The target is a bacterial DUF4258 domain-containing protein, or possibly one domain of it: MGTEPLGRISTDEILAVLDAGEIIEEYPEDVPYSSCLIFGYARQQRPLHIVCAPVLDEGRLIIITVYQPDPTRWEADWRRRKLR

The starting design is a 93-residue minibinder: DYYVEYISSEQVKSAEGGDVYIVIEFLLDRRLSEEEERELRRKLERVVNRLKRVFGAISGSASIEQLKNRTLATMKFRVPKGATREDFIAGMR

The site spans a target helix carrying Thr11, Ile14, Leu15, Leu18 and Asp19, strands carrying Ile23, Glu26 and Gly59 to Ile63, and a loop around Leu56. All structures and binding outcomes here come from a model's predictions, and none has been measured experimentally. Each design is made from the current lead, the best design so far, and compared with it.

## Design 1

What does K68E do in a binder loop?

Result: The design is a better predicted binder and becomes the current lead. Neither lysine nor glutamate here keeps a steady contact with the target. Elsewhere, binder Gln11 gains contact with target Gly59, and binder Ser9 loses a hydrogen bond to the backbone of target Ile62. These shifts do not clearly explain the gain.

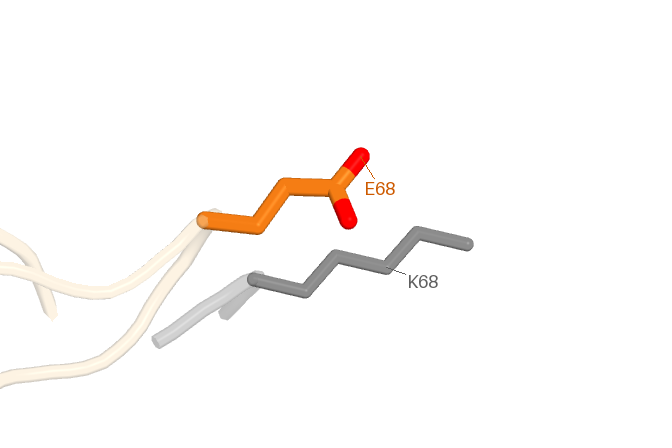
K68E, with the old side chain gray and the new one orange; target residues, blue in close-ups, are too distant to appear here. The close-ups each come from a single predicted structure, whose polar contacts are dashed; the description keeps to bonds found in a majority of the models.

## Design 2

How does R85E, in the binder's second helix, fare?

Result: It is predicted to bind far worse and is dropped. Binder Arg85 forms a salt bridge with target Glu26 and rests against target Ser34 and Pro54. With glutamate, the model cannot place the binder reliably. A likely reason is that attraction to Glu26 becomes repulsion.

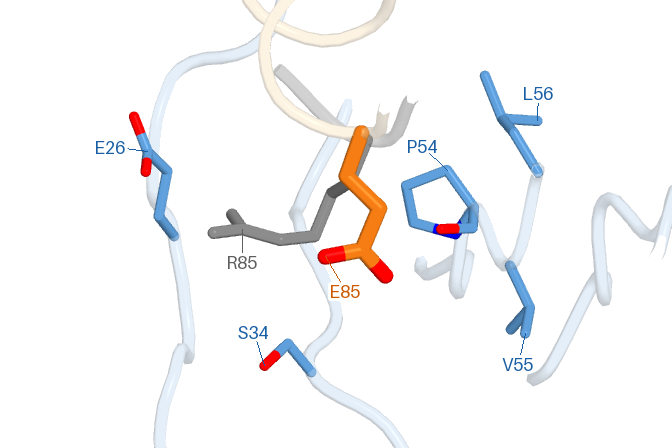
R85E beside target Glu26, Ser34 and Pro54.

## Design 3

What follows from K43P in the binder's first helix?

Result: This is a far better predicted binder, and K43P joins K68E in the current lead. Binder Lys43 makes a salt bridge with target Asp12, whereas Pro43 lies against target Leu15. Binder Phe55 also gains contact with target Leu61, while binder Tyr2 leaves target Thr11. Proline usually disrupts helices, but here a compact nonpolar ring, or a local change in helix shape, may suit the surface around Leu15.

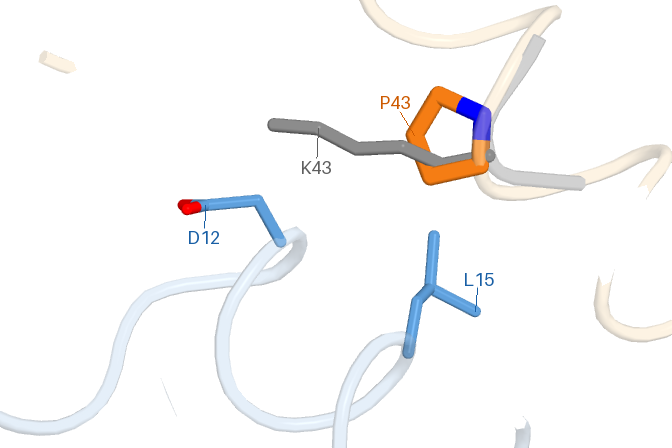
K43P with target Asp12 and Leu15.

## Design 4

What happens with L40Y + P43R, both in the binder's first helix?

Result: The pair is predicted to bind far worse, and neither edit is kept. Binder Leu40 only grazes target Thr11 and Leu15, while Tyr40 presses on both and hydrogen-bonds to Thr11. Arg43 trades proline's Leu15 contact for a salt bridge with target Asp12. Across the site, binder Ser9 and Phe55 lose their packing against target Leu61, and binder Ala83 leaves target Leu56. The local gains may come at the expense of the wider fit, though neither edit can be blamed alone.

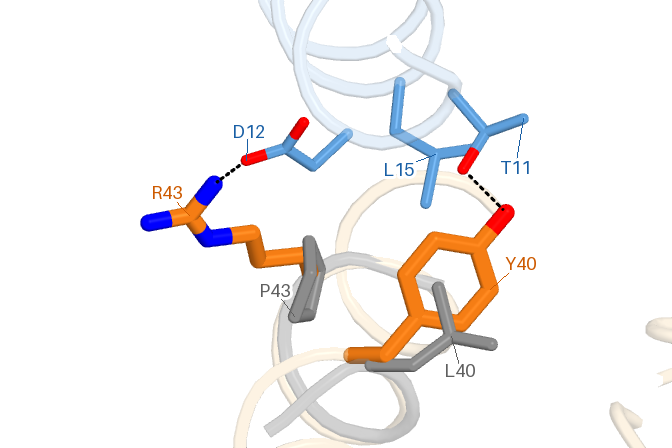
L40Y + P43R near target Thr11, Asp12 and Leu15.

## Design 5

Does I22Y, in the binder's second strand, make a difference?

Result: Predicted binding is about the same, so the current lead stands. Tyr22 keeps isoleucine's contact with target Gly59 and adds a hydrogen bond to the backbone of target Leu56. Binder Asp1 gains a salt bridge with target Arg43 but nears the like-charged target Asp12. Binder Phe55 and Met92 lose contact with target Leu61 and Ile38, respectively. Gains and losses plausibly cancel.

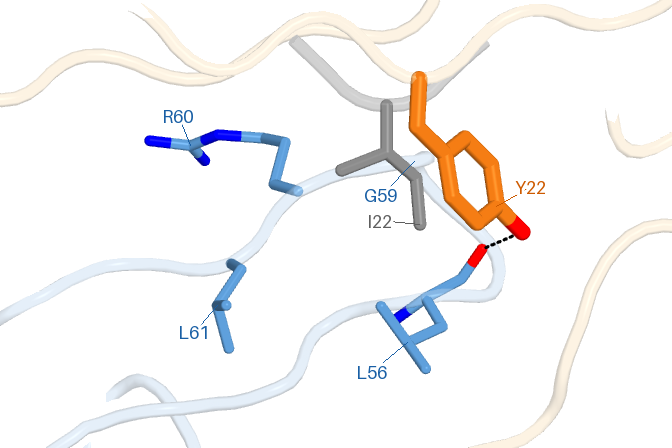
I22Y among target Leu56, Gly59, Arg60 and Leu61.

## Design 6

What is the effect of L40A in the binder's first helix?

Result: It makes a far poorer predicted binder, and Leu40 stays. Alanine gives up leucine's light touch on target Thr11 and Leu15. Binder Tyr3 and Val4 also part from target Ser10 and Thr11, respectively, and binder Ser9 loses its hydrogen bond to the backbone of target Leu61. Leucine's bulk may help position other interface residues.

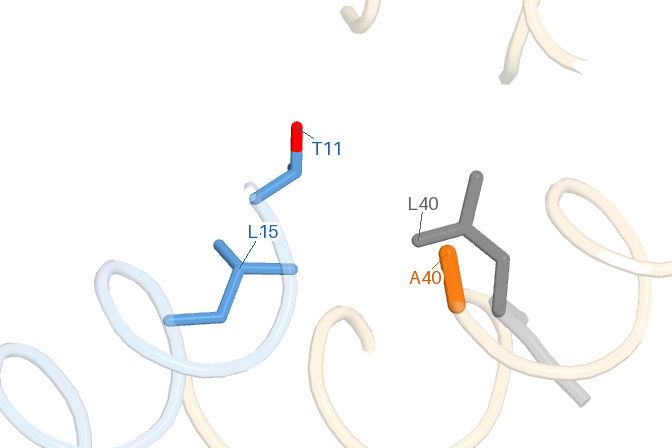
L40A opposite target Thr11 and Leu15.

## Design 7

How does V47I, further along that helix, turn out?

Result: The design is predicted to bind far worse and is set aside. Binder Val47 nestles among target Leu15, Leu18 and Asp19, and the isoleucine version yields no dependable arrangement of the complex. The space may be too snug for even one more carbon.

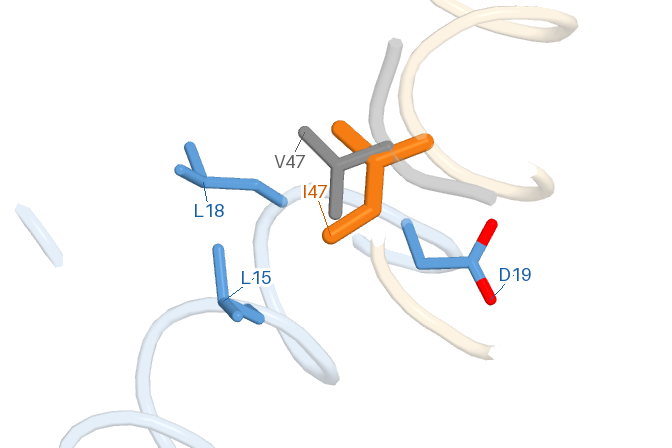
V47I with target Leu15, Leu18 and Asp19.

## Design 8

What does T84I do in the loop before the binder's second helix?

Result: A far poorer predicted binder emerges, so Thr84 remains. Threonine only brushes target Leu56, and with isoleucine the binder's placement is uncertain. That faint contact does not explain the loss. Threonine often caps the start of a helix, a possible role that isoleucine could not fill.

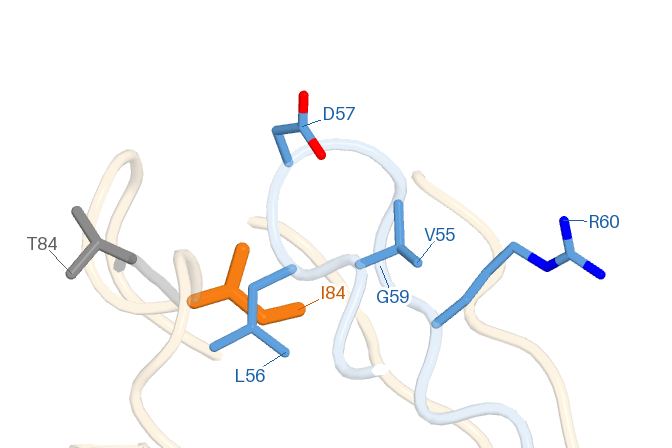
T84I overlaid on the current lead's pose, near target Val55, Leu56 and Asp57.

## Design 9

How does L40M, in the binder's first helix, compare?

Result: It is predicted to bind worse and is not kept. Methionine, like leucine, just skims target Thr11 and Leu15. Binder Tyr2 regains target Thr11, but binder Phe55 loses target Leu61. Since the alanine and tyrosine designs also fall behind, leucine's particular shape may matter.

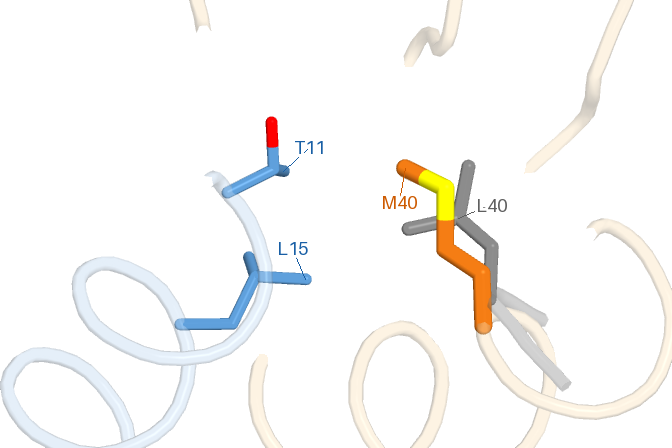
L40M beside target Thr11 and Leu15.

## Design 10

What comes of Y21R in the binder's second strand?

Result: This design is a poorer predicted binder, and Tyr21 is retained. Both side chains make only marginal contact with target Gly59, so the contacts leave the decline unexplained.

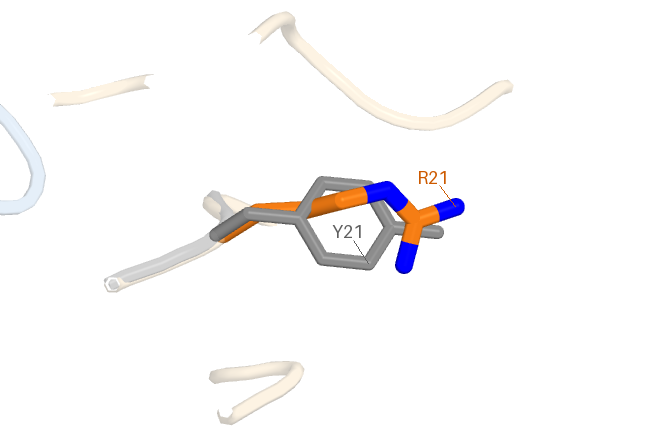
Y21R, with no target residue near enough to draw.

## Design 11

What happens with F55L + F88M, one edit in each binder helix?

Result: Together they are predicted to bind far worse, and both are dropped. Binder Phe55 lies against target Leu56 and Leu61, and binder Phe88 fills a patch formed by target Ile23, Cys52, Pro54 and Leu61. The edited binder has no trustworthy modelled position. Removing both aromatic rings may underfill this hydrophobic surface, but this design cannot separate their contributions.

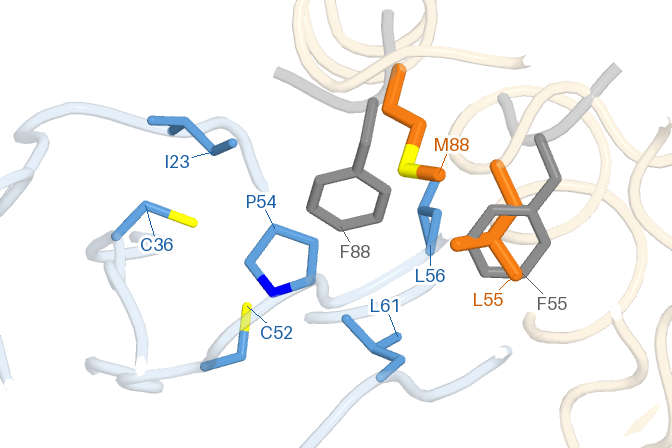
F55L + F88M overlaid on the current lead's pose, with target Ile23, Cys52, Pro54, Leu56 and Leu61.

## Design 12

How does Q11Y fare in the binder's first strand?

Result: It gives a poorer predicted binder, leaving the current lead unchanged. Both residues touch target Glu58 and Gly59, but tyrosine lacks glutamine's hydrogen bond to the Glu58 backbone. Either that loss or the ring's bulk beside the target's turn could be responsible.

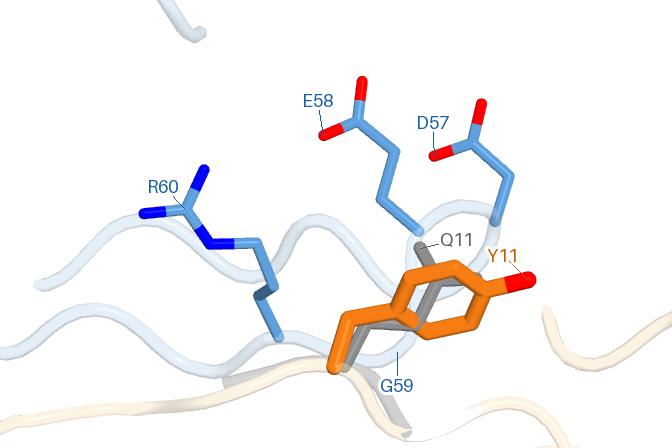
Q11Y next to target Glu58 and Gly59.

## Design 13

What does S9N change in that same strand?

Result: The design is predicted to bind about as well, and Ser9 stays. Serine contacts target Arg60 and Leu61 and makes backbone-mediated hydrogen bonds with both. Asparagine instead touches target Leu61 and Ile62 and bonds to the backbone of target Ile63. One set of contacts along this strand seems to substitute for another.

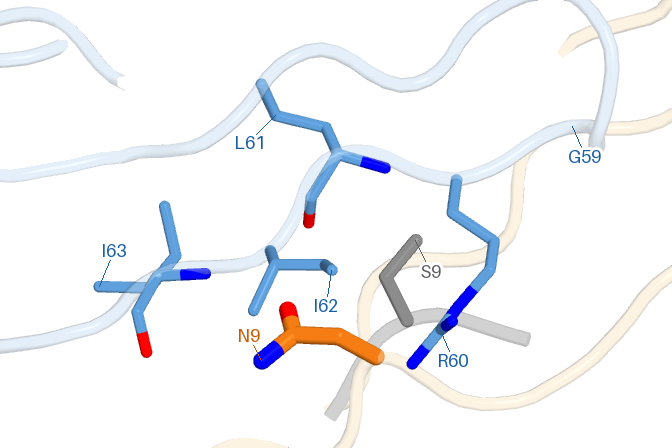
S9N along target Arg60, Leu61, Ile62 and Ile63.

## Design 14

What is the effect of V4I in the binder's opening loop?

Result: It is predicted to bind worse and is discarded. Binder Val4 meets target Leu6, Thr11 and Ile14, whereas Ile4 keeps only the last two. Binder Tyr2 gains target Thr11, and binder Phe55 loses target Leu61. The larger side chain may shift how the loop sits.

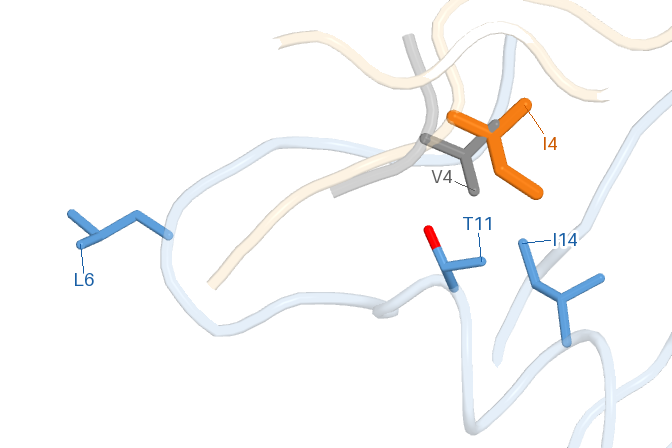
V4I with target Leu6, Thr11 and Ile14.

## Design 15

What follows from Q11A + R93K, in the binder's first strand and at its C-terminus?

Result: The pair makes a better predicted binder, and both edits enter the current lead. Ala11 keeps contact with target Gly59 but gives up glutamine's packing and hydrogen bond at target Glu58. Lys93 lacks arginine's salt bridge with target Glu26 and only grazes target Glu22 and Ile23.

Meanwhile, binder Tyr2 gains packing and a backbone hydrogen bond with target Thr11, and binder Ile22 reaches target Arg60. A small residue at 11 may let the binder settle more closely, which would fit bulk being the trouble in Q11Y, but neither edit is tested alone.

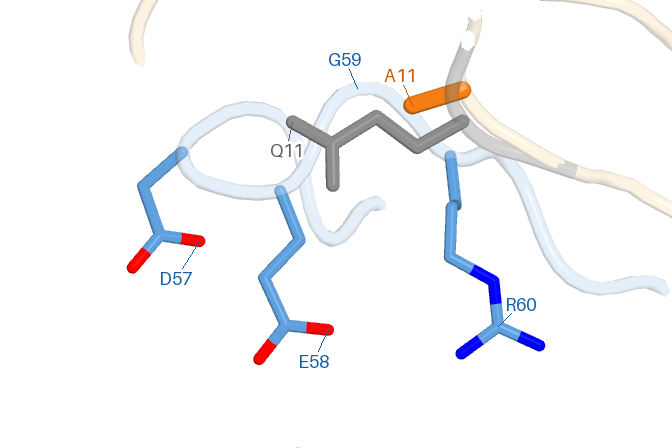
Q11A beside target Glu58, Gly59 and Arg60.

## Design 16

How does F55L, in the binder's first helix, do by itself?

Result: It is a comparable predicted binder, and the current lead keeps Phe55. Leucine holds the contact with target Leu56 and loses the one with target Leu61. This tolerance points to F88M, or the combination, as the problem in design 11, although that design came from an earlier lead.

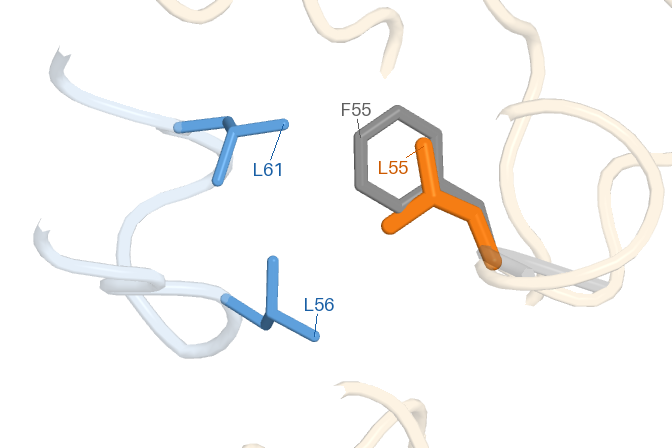
F55L with target Leu56 and Leu61.

## Design 17

What happens with R70G + K93R, in a binder loop and at the C-terminus?

Result: Predicted binding is essentially unchanged, and neither edit is adopted. Binder position 70 has no lasting target contact with either residue. Arg93 replaces lysine's faint contacts with the salt bridge to target Glu26. Unless R70G masks an effect, that bridge matters little, which suggests that Q11A drives the gain in design 15.

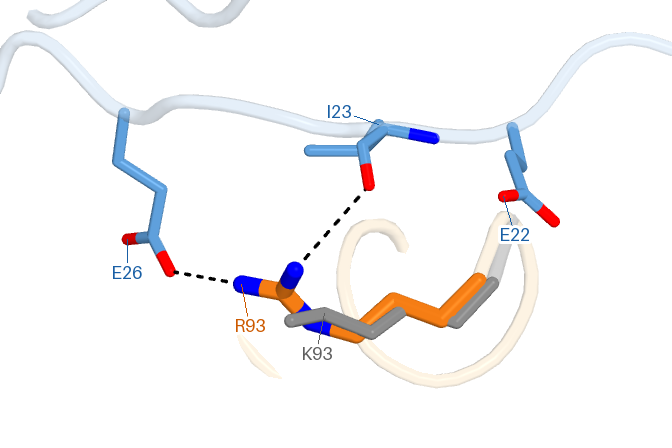
K93R near target Glu22, Ile23 and Glu26.

## The overall best

Design 15 carries Q11A + K43P + K68E + R93K and is predicted to bind far better than the starting design, with a confidently modelled interface.

Its sequence is: DYYVEYISSEAVKSAEGGDVYIVIEFLLDRRLSEEEERELRRPLERVVNRLKRVFGAISGSASIEQLENRTLATMKFRVPKGATREDFIAGMK

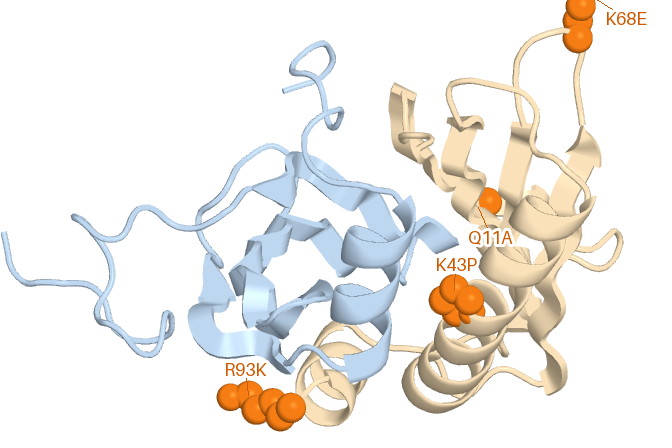
The whole final complex, with the target pale blue, the binder pale orange and side chains that differ from the start as orange spheres.

## What this target wants

Along the target helix, the predictions favor closely fitted nonpolar side chains on the binder: Val4 by target Thr11 and Ile14, and Leu40, Pro43 and Val47 around target Leu15. Proline at 43 is preferred to a lysine that pairs with target Asp12.

On the other side of the site, they favor a positive residue at binder position 85, where arginine meets target Glu26, and probably an aromatic ring at 88 against target Ile23, Cys52, Pro54 and Leu61. Beside the target's Gly59 to Ile63 strand, binder position 9 accepts serine or asparagine for hydrogen bonding, and position 11 appears to suit a small side chain. Binder position 22 tolerates tyrosine and 55 tolerates leucine, while Glu68 is favored without steady target contact.

The predictions argue against a negative charge at binder position 85, enlarging Val4 or Val47, a bulky ring at 11, and replacing Leu40. They also favor keeping binder Tyr21 and Thr84, so a residue with little target contact is not necessarily free to change.